Researcher: The target is a glutamine amidotransferase domain-containing protein from the FCB group: MAVFPGGFPRVLILDYSVDRSEGPLFSKYVPSGSEAIVSSVFSGDGIPSASSFSHVMHTGSSLSICVDADFVPEAAGIVEECVGLGIPQVGVCYGHQLLCRALLGPEAVGRCPEGIEAGWMDVDMMGSGLKIPGASGRVRVLQSHFDRVEAVPAGAEIVASNGHTRIQAFVDGSRRLMGFQFHPEFDREDGNNMFRRDRELLEVNGIDVDEVLAGGPSIDTGAVFFGYFFGGRWFHR

The starting nanobody, numbered sequentially, is: QVQLQESGGGLVQAGGSLRLSCAVSGINFKFLQMYWYRQAPGKQRELVAIIDSRDGTYYADSAKGRFTISRDNTKNTVYLQMDNLKPEDTAVYYCNAEDWTGQYWGQGTQVTVSS

In silico complex, binder last:
């Protein structure tokens, strides 16, 4: 585990969103007393080395993981650097897919044959995921994706699933990786604002937006899932 | 039958300008993420610029400050304004469109910058 001078964690948030809106949502869940550094892959300053950080978080994006953007090899390099240094990483939606693509290649990800998954949707926690405090059983989460992970690294455990997407979450204690296809960072208000903004897109995909807006999570998914990530009980040493 | 047609390429002297266009048909343009790529002879294809469905933009380092991507949803067209052109900008430029149904490519337009 990386240790900072002075003992305070320093968290790198790699923001893959084209509009740079995702990084700030993650900052709310960095533990108090920690420093959060948001770095956009679109800033032109390059991706910082992971060696000065205790944790790395990879955000979502409107881009498809199947697009070979020129930042992808650099981001893959950071993923591998963190694995080598023992720095815990979490990926959300695009970031979840990026972790698997970086380690297994492009065949680990793909376009959802079932179509888009969007709305306040259920995922079923399984395996060691049933031990996540506040998240046992079936959890209502924000979904917005048309790509997914098809394979996780050898030794990783699938810890959430649903009928649309088999790999909704995974944990790899040896490489210190955690991934979520859903978006824990959106509370009900932020999530519903996104769905209202995207109403026309969702409706052409057959999604009843008024029904979606009536739903929502019963738990603080950011506190639950990012709390588990930062708690450190999911990996060895 | 999604179609992307690039135009506006040609021969230009160094320091000059060109405006590339990509007209899109057969798909709802307003939901598209639009990309410009280029490929010089003997080189890998590289991303030049992105404009997403909400007009967010990204430029590769080689294009930043010289190129401007834009879109006109009433004409179903994306543009790449290229200023202060250099010989290393010589390439075939490709338009690419993406939404939840997949990715779609144009056939490319040649840009040649003479010294």
């Amino acid at each position: 585990m990386a240790v900072f001078p002075g003992g305070f964690p320093r968290v790198l948030i790699l923001d893959y969103s084209v509009d740079r809106s995702e990084g700030p949502l993650f900052s709310k869940y960095v533990p108090s007393g920690s420093e959060a550094i948001v770095s956009s892959v679109f800033s032109g300053d390059g991706i910082p080395s992971a060696s000065s950080f205790s944790h790395v978080m990879h955000t979502g994006s409107s881009l498809s993981i199947c697009v070979d953007a020129d930042f992808v090899p650099e981001a893959a390099g950071i993923v591998e650097e963190c694995v080598g240094l023992g720095i815990p990483q979490v990926g959300v939606c695009y970031g979840h897919q990026l972790l698997c693509r970086a380690l297994l290649g492009p065949e680990a990800v793909g376009r959802c044959p079932e179509g888009i998954e969007a709305g306040w949707m259920d995922v079923d926690m399984m395996g060691s995921g049933l031990k996540i405090p506040g998240a046992s059983g079936r959890v209502r989460v924000l979904q917005s994706h048309f790509d997914r992970v098809e394979a996780v690294p050898a030794g990783a455990e699938i810890v959430a699933s649903n009928g649309h997407t088999r790999i909704q979450a995974f944990v790899d204690g040896s490489r210190r990786l955690m991934g979520f296809q859903f978006h824990p960072e959106f509370d009900r208000e932020d999530g519903n604002n996104m769905f209202r903004r995207d109403r026309e897109l969702l409706e052409v995909n057959g999604i009843d937006v008024d029904e979606v807006l009536a739903g929502g999570p019963s738990i603080d998914t950011g506190a639950v899932f990012f709390g588990y990530f930062f708690g450190g009980r999911w990996f060895h040493r | 039958q999604v179609q992307l047609q690039e135009s506006g390429g040609g021969l230009v002297q160094a320091g000059g300008s060109l405006r590339l266009s990509c007209a899109v048909s057969g798909i709802n343009f307003k939901f598209l993420q639009m990309y410009w790529y280029r490929q010089a002879p003997g080189k890998q294809r590289e991303l030049v610029a992105i404009i997403d469905s909400r007009d967010g933009t990204y430029y590769a380092d080689s294009a930043k400050g010289r190129f401007t991507i834009s879109r006109d949803n009433t004409k179903n067209t994306v543009y790449l304004q290229m200023d202060n052109l250099k010989p290393e900008d010589t390439a075939v430029y490709y338009c690419n469109a993406e939404d939840w149904t997949g990715q779609y490519w144009g056939q490319g337009t040649q840009v040649t910058v003479s010294s």

Modeller: All the structures and binding effects here are computed predictions, not measurements.

Researcher: Is the T57S+G102P variant worth synthesizing if I want tighter binding?

Modeller: No, it is predicted to bind worse, so the starting nanobody remains our reference. In CDR2, threonine and serine alike only graze target V18. In CDR3, proline loses glycine's faint contact with target R111. It may also constrain the loop, but these marginal contacts don't explain the drop.

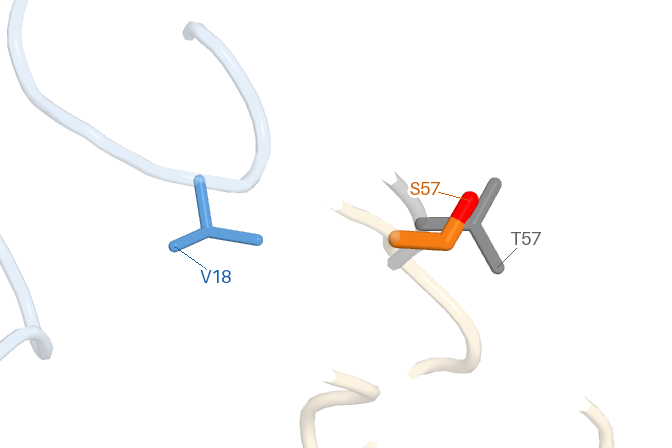
T57S is shown near target V18, with the old side chain gray, the new one orange and the target residue blue. These views use one predicted model apiece and draw its polar contacts as dashes; the description keeps to bonds found in a majority of the models.

Researcher: Does I50V+T101I strengthen binding?

Modeller: No, predicted binding gets far weaker. In the reference, I50 in CDR2 rests against target L63, and T101 in CDR3 brushes target R111. Shortening isoleucine to valine could loosen a hydrophobic contact, but the variant cannot be placed reliably on the target, and either mutation could be responsible.

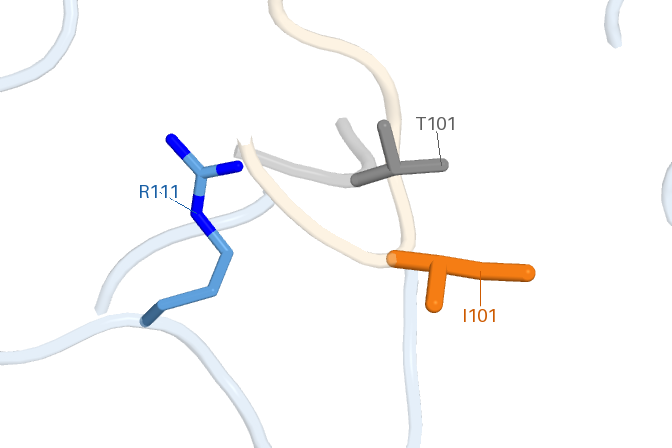
T101I is shown with target R111.

Researcher: How should R54D rank against the reference?

Modeller: Below it, by prediction. R54 in CDR2 forms a salt bridge with target D198 and lies against target R197, despite their like charges. Aspartate holds neither contact, and D198 may repel it. A new hydrogen bond from binder Y37 to the target's D68 backbone apparently doesn't compensate.

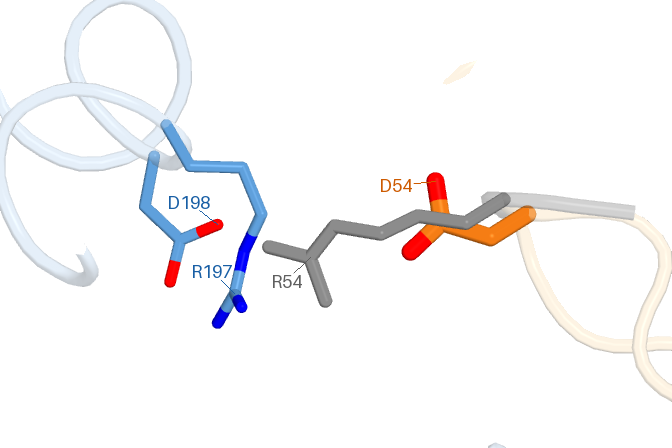
R54D is shown with target R197 and D198.

Researcher: Does the nanobody bind better with S53R?

Modeller: Yes, it is predicted to bind better, and it becomes the reference. S53 in CDR2 has no lasting contact, whereas arginine forms a salt bridge with target D198 and packs against target L201. Its long chain and charged tip seem to suit this acidic and hydrophobic patch, although binder Q33 stops packing against target S62.

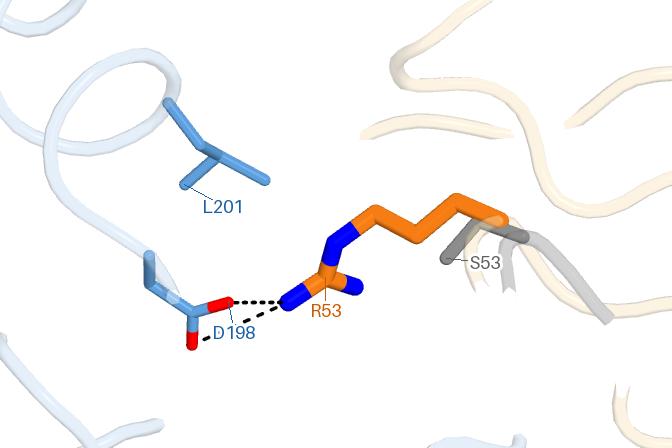
S53R is shown with target D198 and L201.

Researcher: Does Q33N+W100V bind less well than this reference?

Modeller: No, it is expected to bind about as well, and the reference stays. In CDR3, valine retains target F146 but loses tryptophan's contacts with L201, V204 and N205. In CDR1, asparagine keeps the hydrogen bond to the target's S62 backbone and adds packing against L63. Binder D52 gains contact with target S62, while binder E98 trades its hydrogen bond to target S64 for packing against V67. Gains and losses may cancel.

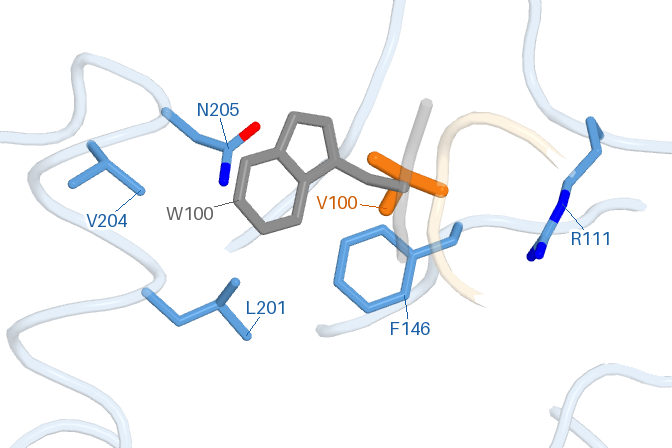
W100V is shown with target R111, F146, L201, V204 and N205.

Researcher: How would binding shift with F31V+Q33Y?

Modeller: It is predicted to weaken sharply. Both sit in CDR1, where F31 covers the target's helical residues E200, L201 and V204, and Q33 bonds to the target's S62 backbone. Valine may be too small for that patch, or tyrosine too bulky near S62, but there is no dependable model of the complex to tell.

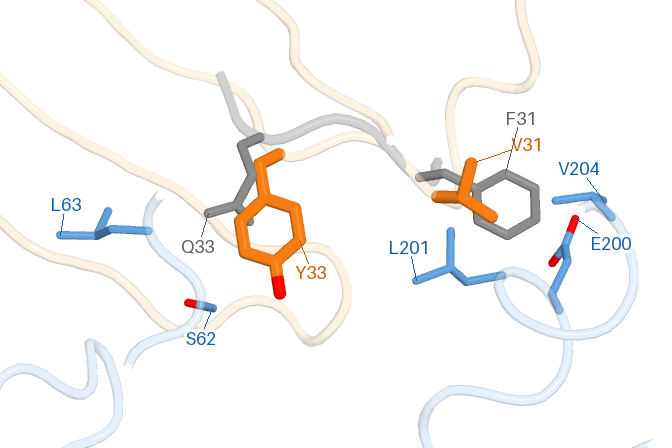
F31V+Q33Y is shown with target S62, L63, E200, L201 and V204.

Researcher: Is F31M+R53P worth making for tighter binding?

Modeller: No, its computed binding is far worse, and its placement is uncertain. It removes both the F31 ring from the target helix and the arginine that reaches target D198 and L201. Proline might also distort CDR2, though the effects can't be separated.

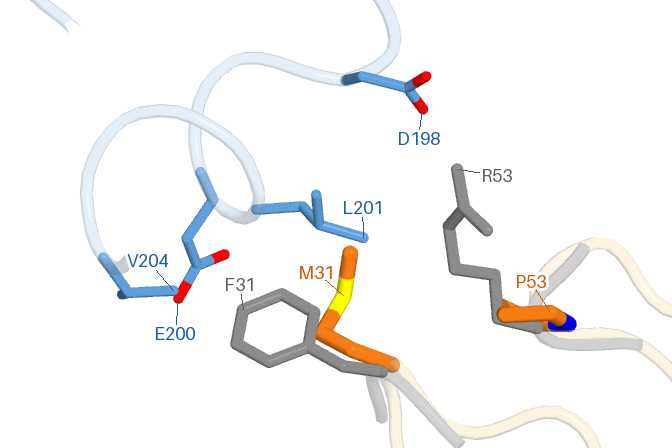
F31M+R53P is laid onto the reference's pose, with target D198, E200, L201 and V204.

Researcher: Does Y35A+T57L strengthen binding?

Modeller: No, modelled binding weakens. Alanine loses the packing of Y35, in CDR1, against target V67, and leucine loses threonine's slight touch on target V18. Binder Q33 also gives up its bond to the target's S62 backbone. Losing the aromatic ring is a plausible cause, but it isn't tested alone.

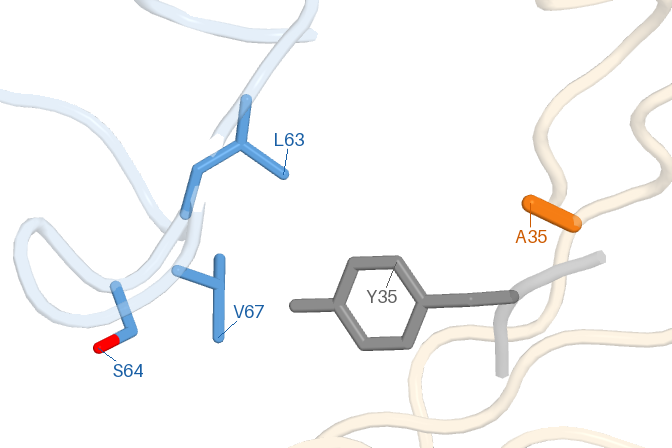
Y35A is shown with target L63, S64 and V67.

Researcher: Where does F31M+D99N rank?

Modeller: Below the reference in predicted binding. Methionine keeps phenylalanine's contacts with target E200 and L201 but misses V204. In CDR3, residue 99 bonds to target R111 through its backbone, and asparagine preserves that. This suggests poorer coverage of the helix, although removing a negative charge near R111 could also matter.

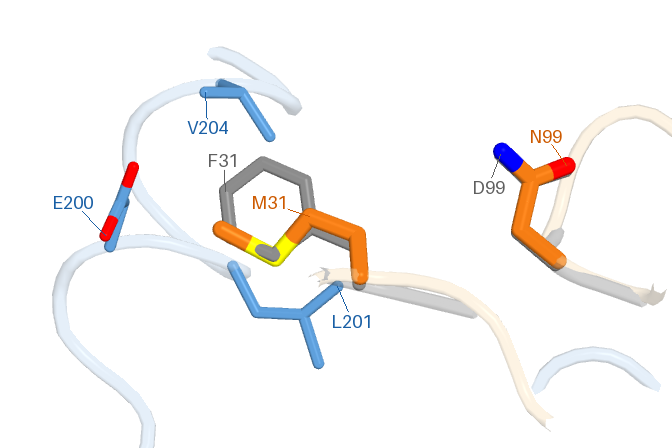
F31M+D99N is shown with target E200, L201 and V204.

Researcher: Does the nanobody bind better with D52T+G102S?

Modeller: No, the prediction is worse, so the reference still carries only S53R. D52 in CDR2 skims target V18 and S62, while threonine settles against V18. Residue 102 grazes target R111 either way. Elsewhere, binder Q33 and E98 lose hydrogen bonds to target S62 and S64, and binder Y35 loses its packing against target V67. Those losses may outweigh the local gain.

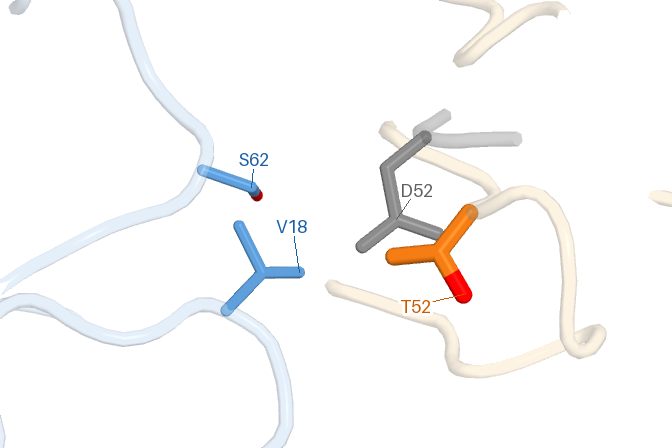
D52T is shown with target V18 and S62.

Researcher: Does L32A+R54Y bind less well than the reference?

Modeller: No, it is predicted to bind better, and both mutations join the reference. Tyrosine packs against target S62, R197 and D198, replacing the salt bridge to D198 with a hydrogen bond. It plausibly helps by filling this site without putting a positive charge beside R197. Residue 32 in CDR1 has no stable contact before or after, but could act indirectly. Binder Q33, D52 and E98 gain packing, while Q33, E98 and W100 lose hydrogen bonds.

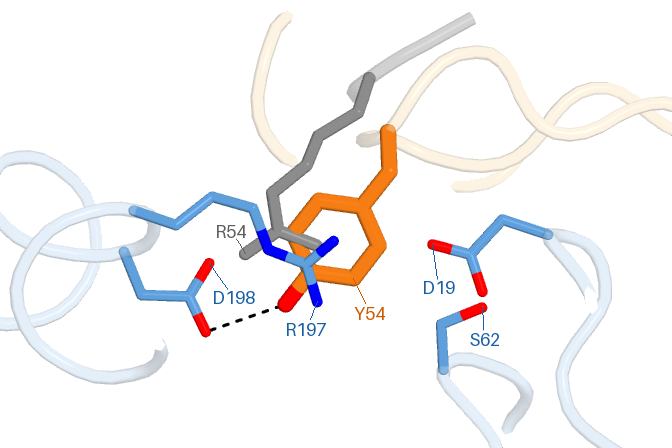
R54Y is shown with target D19, S62, R197 and D198.

Researcher: How would binding shift if the nanobody took on Y54P?

Modeller: It is expected to weaken greatly, so tyrosine stays. Proline still meets target R197 but loses S62 and D198, and it has no hydroxyl for hydrogen bonding. Binder Q33 gains a bond to target S62, but binder D52 stops packing there and binder E98 loses its salt bridge with target R111, suggesting a disturbance beyond CDR2.

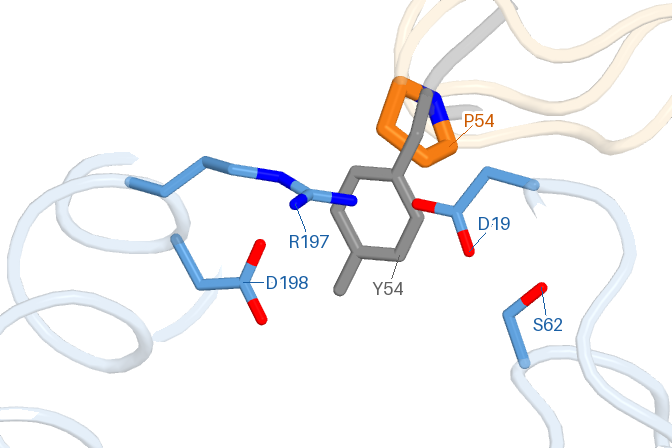
Y54P is shown with target D19, S62, R197 and D198.

Researcher: Is Q33N+Y58G worth synthesizing?

Modeller: Yes, likely so: predicted binding improves, and this becomes the reference. Asparagine exchanges glutamine's packing against target L63 for a hydrogen bond to the S62 backbone. In CDR2, glycine gives up tyrosine's packing against target F42 and only brushes it and V18. Binder I50 now packs against F42, and binder Y35 against L63, so the smaller residues may let their neighbours settle closer.

There are apparent costs: binder R53 loses its salt bridge with target D198, binder K30 stops packing against target E200, and binder E46 approaches the like-charged target D70. Neither mutation can take the credit alone.

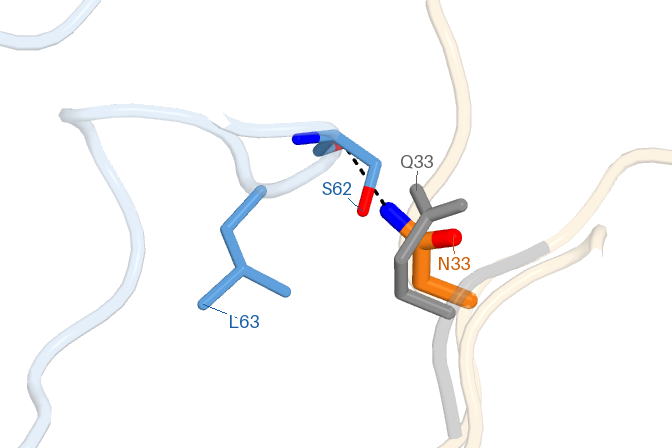
Q33N is shown with target S62 and L63.

Researcher: Does Y54P strengthen binding in this new reference?

Modeller: No, predicted binding gets weaker, and the mutation is dropped. Tyrosine's packing against target S62, R197 and D198 and its hydrogen bond to D198 give way to a glancing contact with R197. Proline again seems too short for this site.

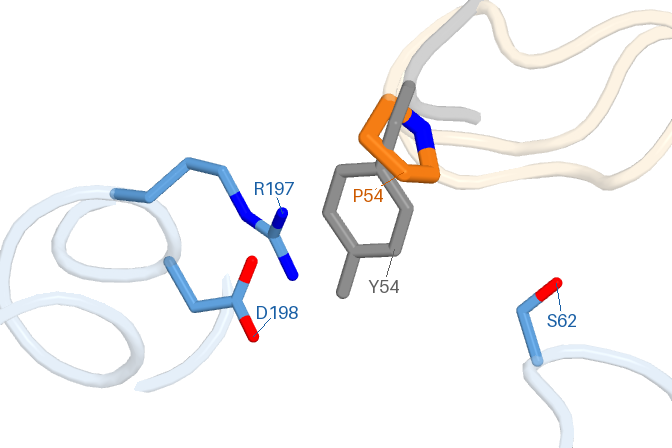
Y54P is shown with target S62, R197 and D198.

Researcher: Which design comes out best overall?

Modeller: The one carrying L32A+Q33N+S53R+R54Y+Y58G. It has a confidently modelled interface and is predicted to bind far better than the starting nanobody: QVQLQESGGGLVQAGGSLRLSCAVSGINFKFANMYWYRQAPGKQRELVAIIDRYDGTGYADSAKGRFTISRDNTKNTVYLQMDNLKPEDTAVYYCNAEDWTGQYWGQGTQVTVSS

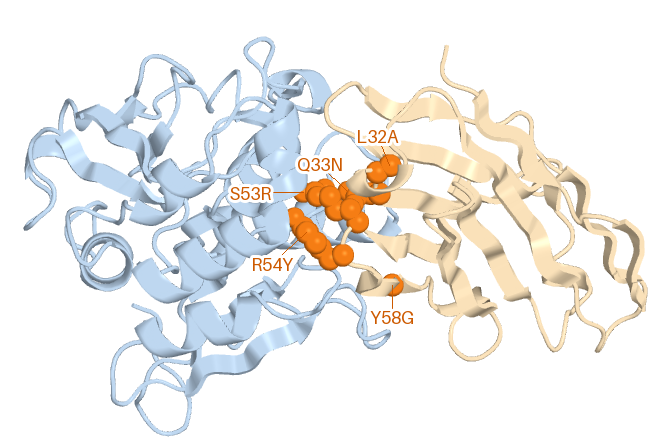
The final complex shows the target in pale blue and the binder in pale orange, with side chains that differ from the start as orange spheres.

Researcher: What does this target want from a binder?

Modeller: The predictions favor large side chains along the target helix from R197 to N205. That means arginine at binder position 53, the only gain isolated by a single mutation, and an aromatic hydrogen-bond donor at 54. R53 ends up touching target L201 and bonding to the S62 backbone, so its reach may matter as much as its charge. Binder F31 and W100 cover the helix's hydrophobic face, though valine at 100 is tolerated alongside Q33N.

On the target's loops, they favor hydrophobic packing from binder Y35 and I50 against F42, L63 and V67, with small polar side chains at binder 33 and 52 beside target S62. Glycine at 58 does well paired with N33. Binder K30 and E98 supply salt bridges to target E200 and R111.

They disfavor proline or aspartate at binder 54. Shrinking 31, 35 or 50 also looks risky, though that evidence comes only from paired mutations.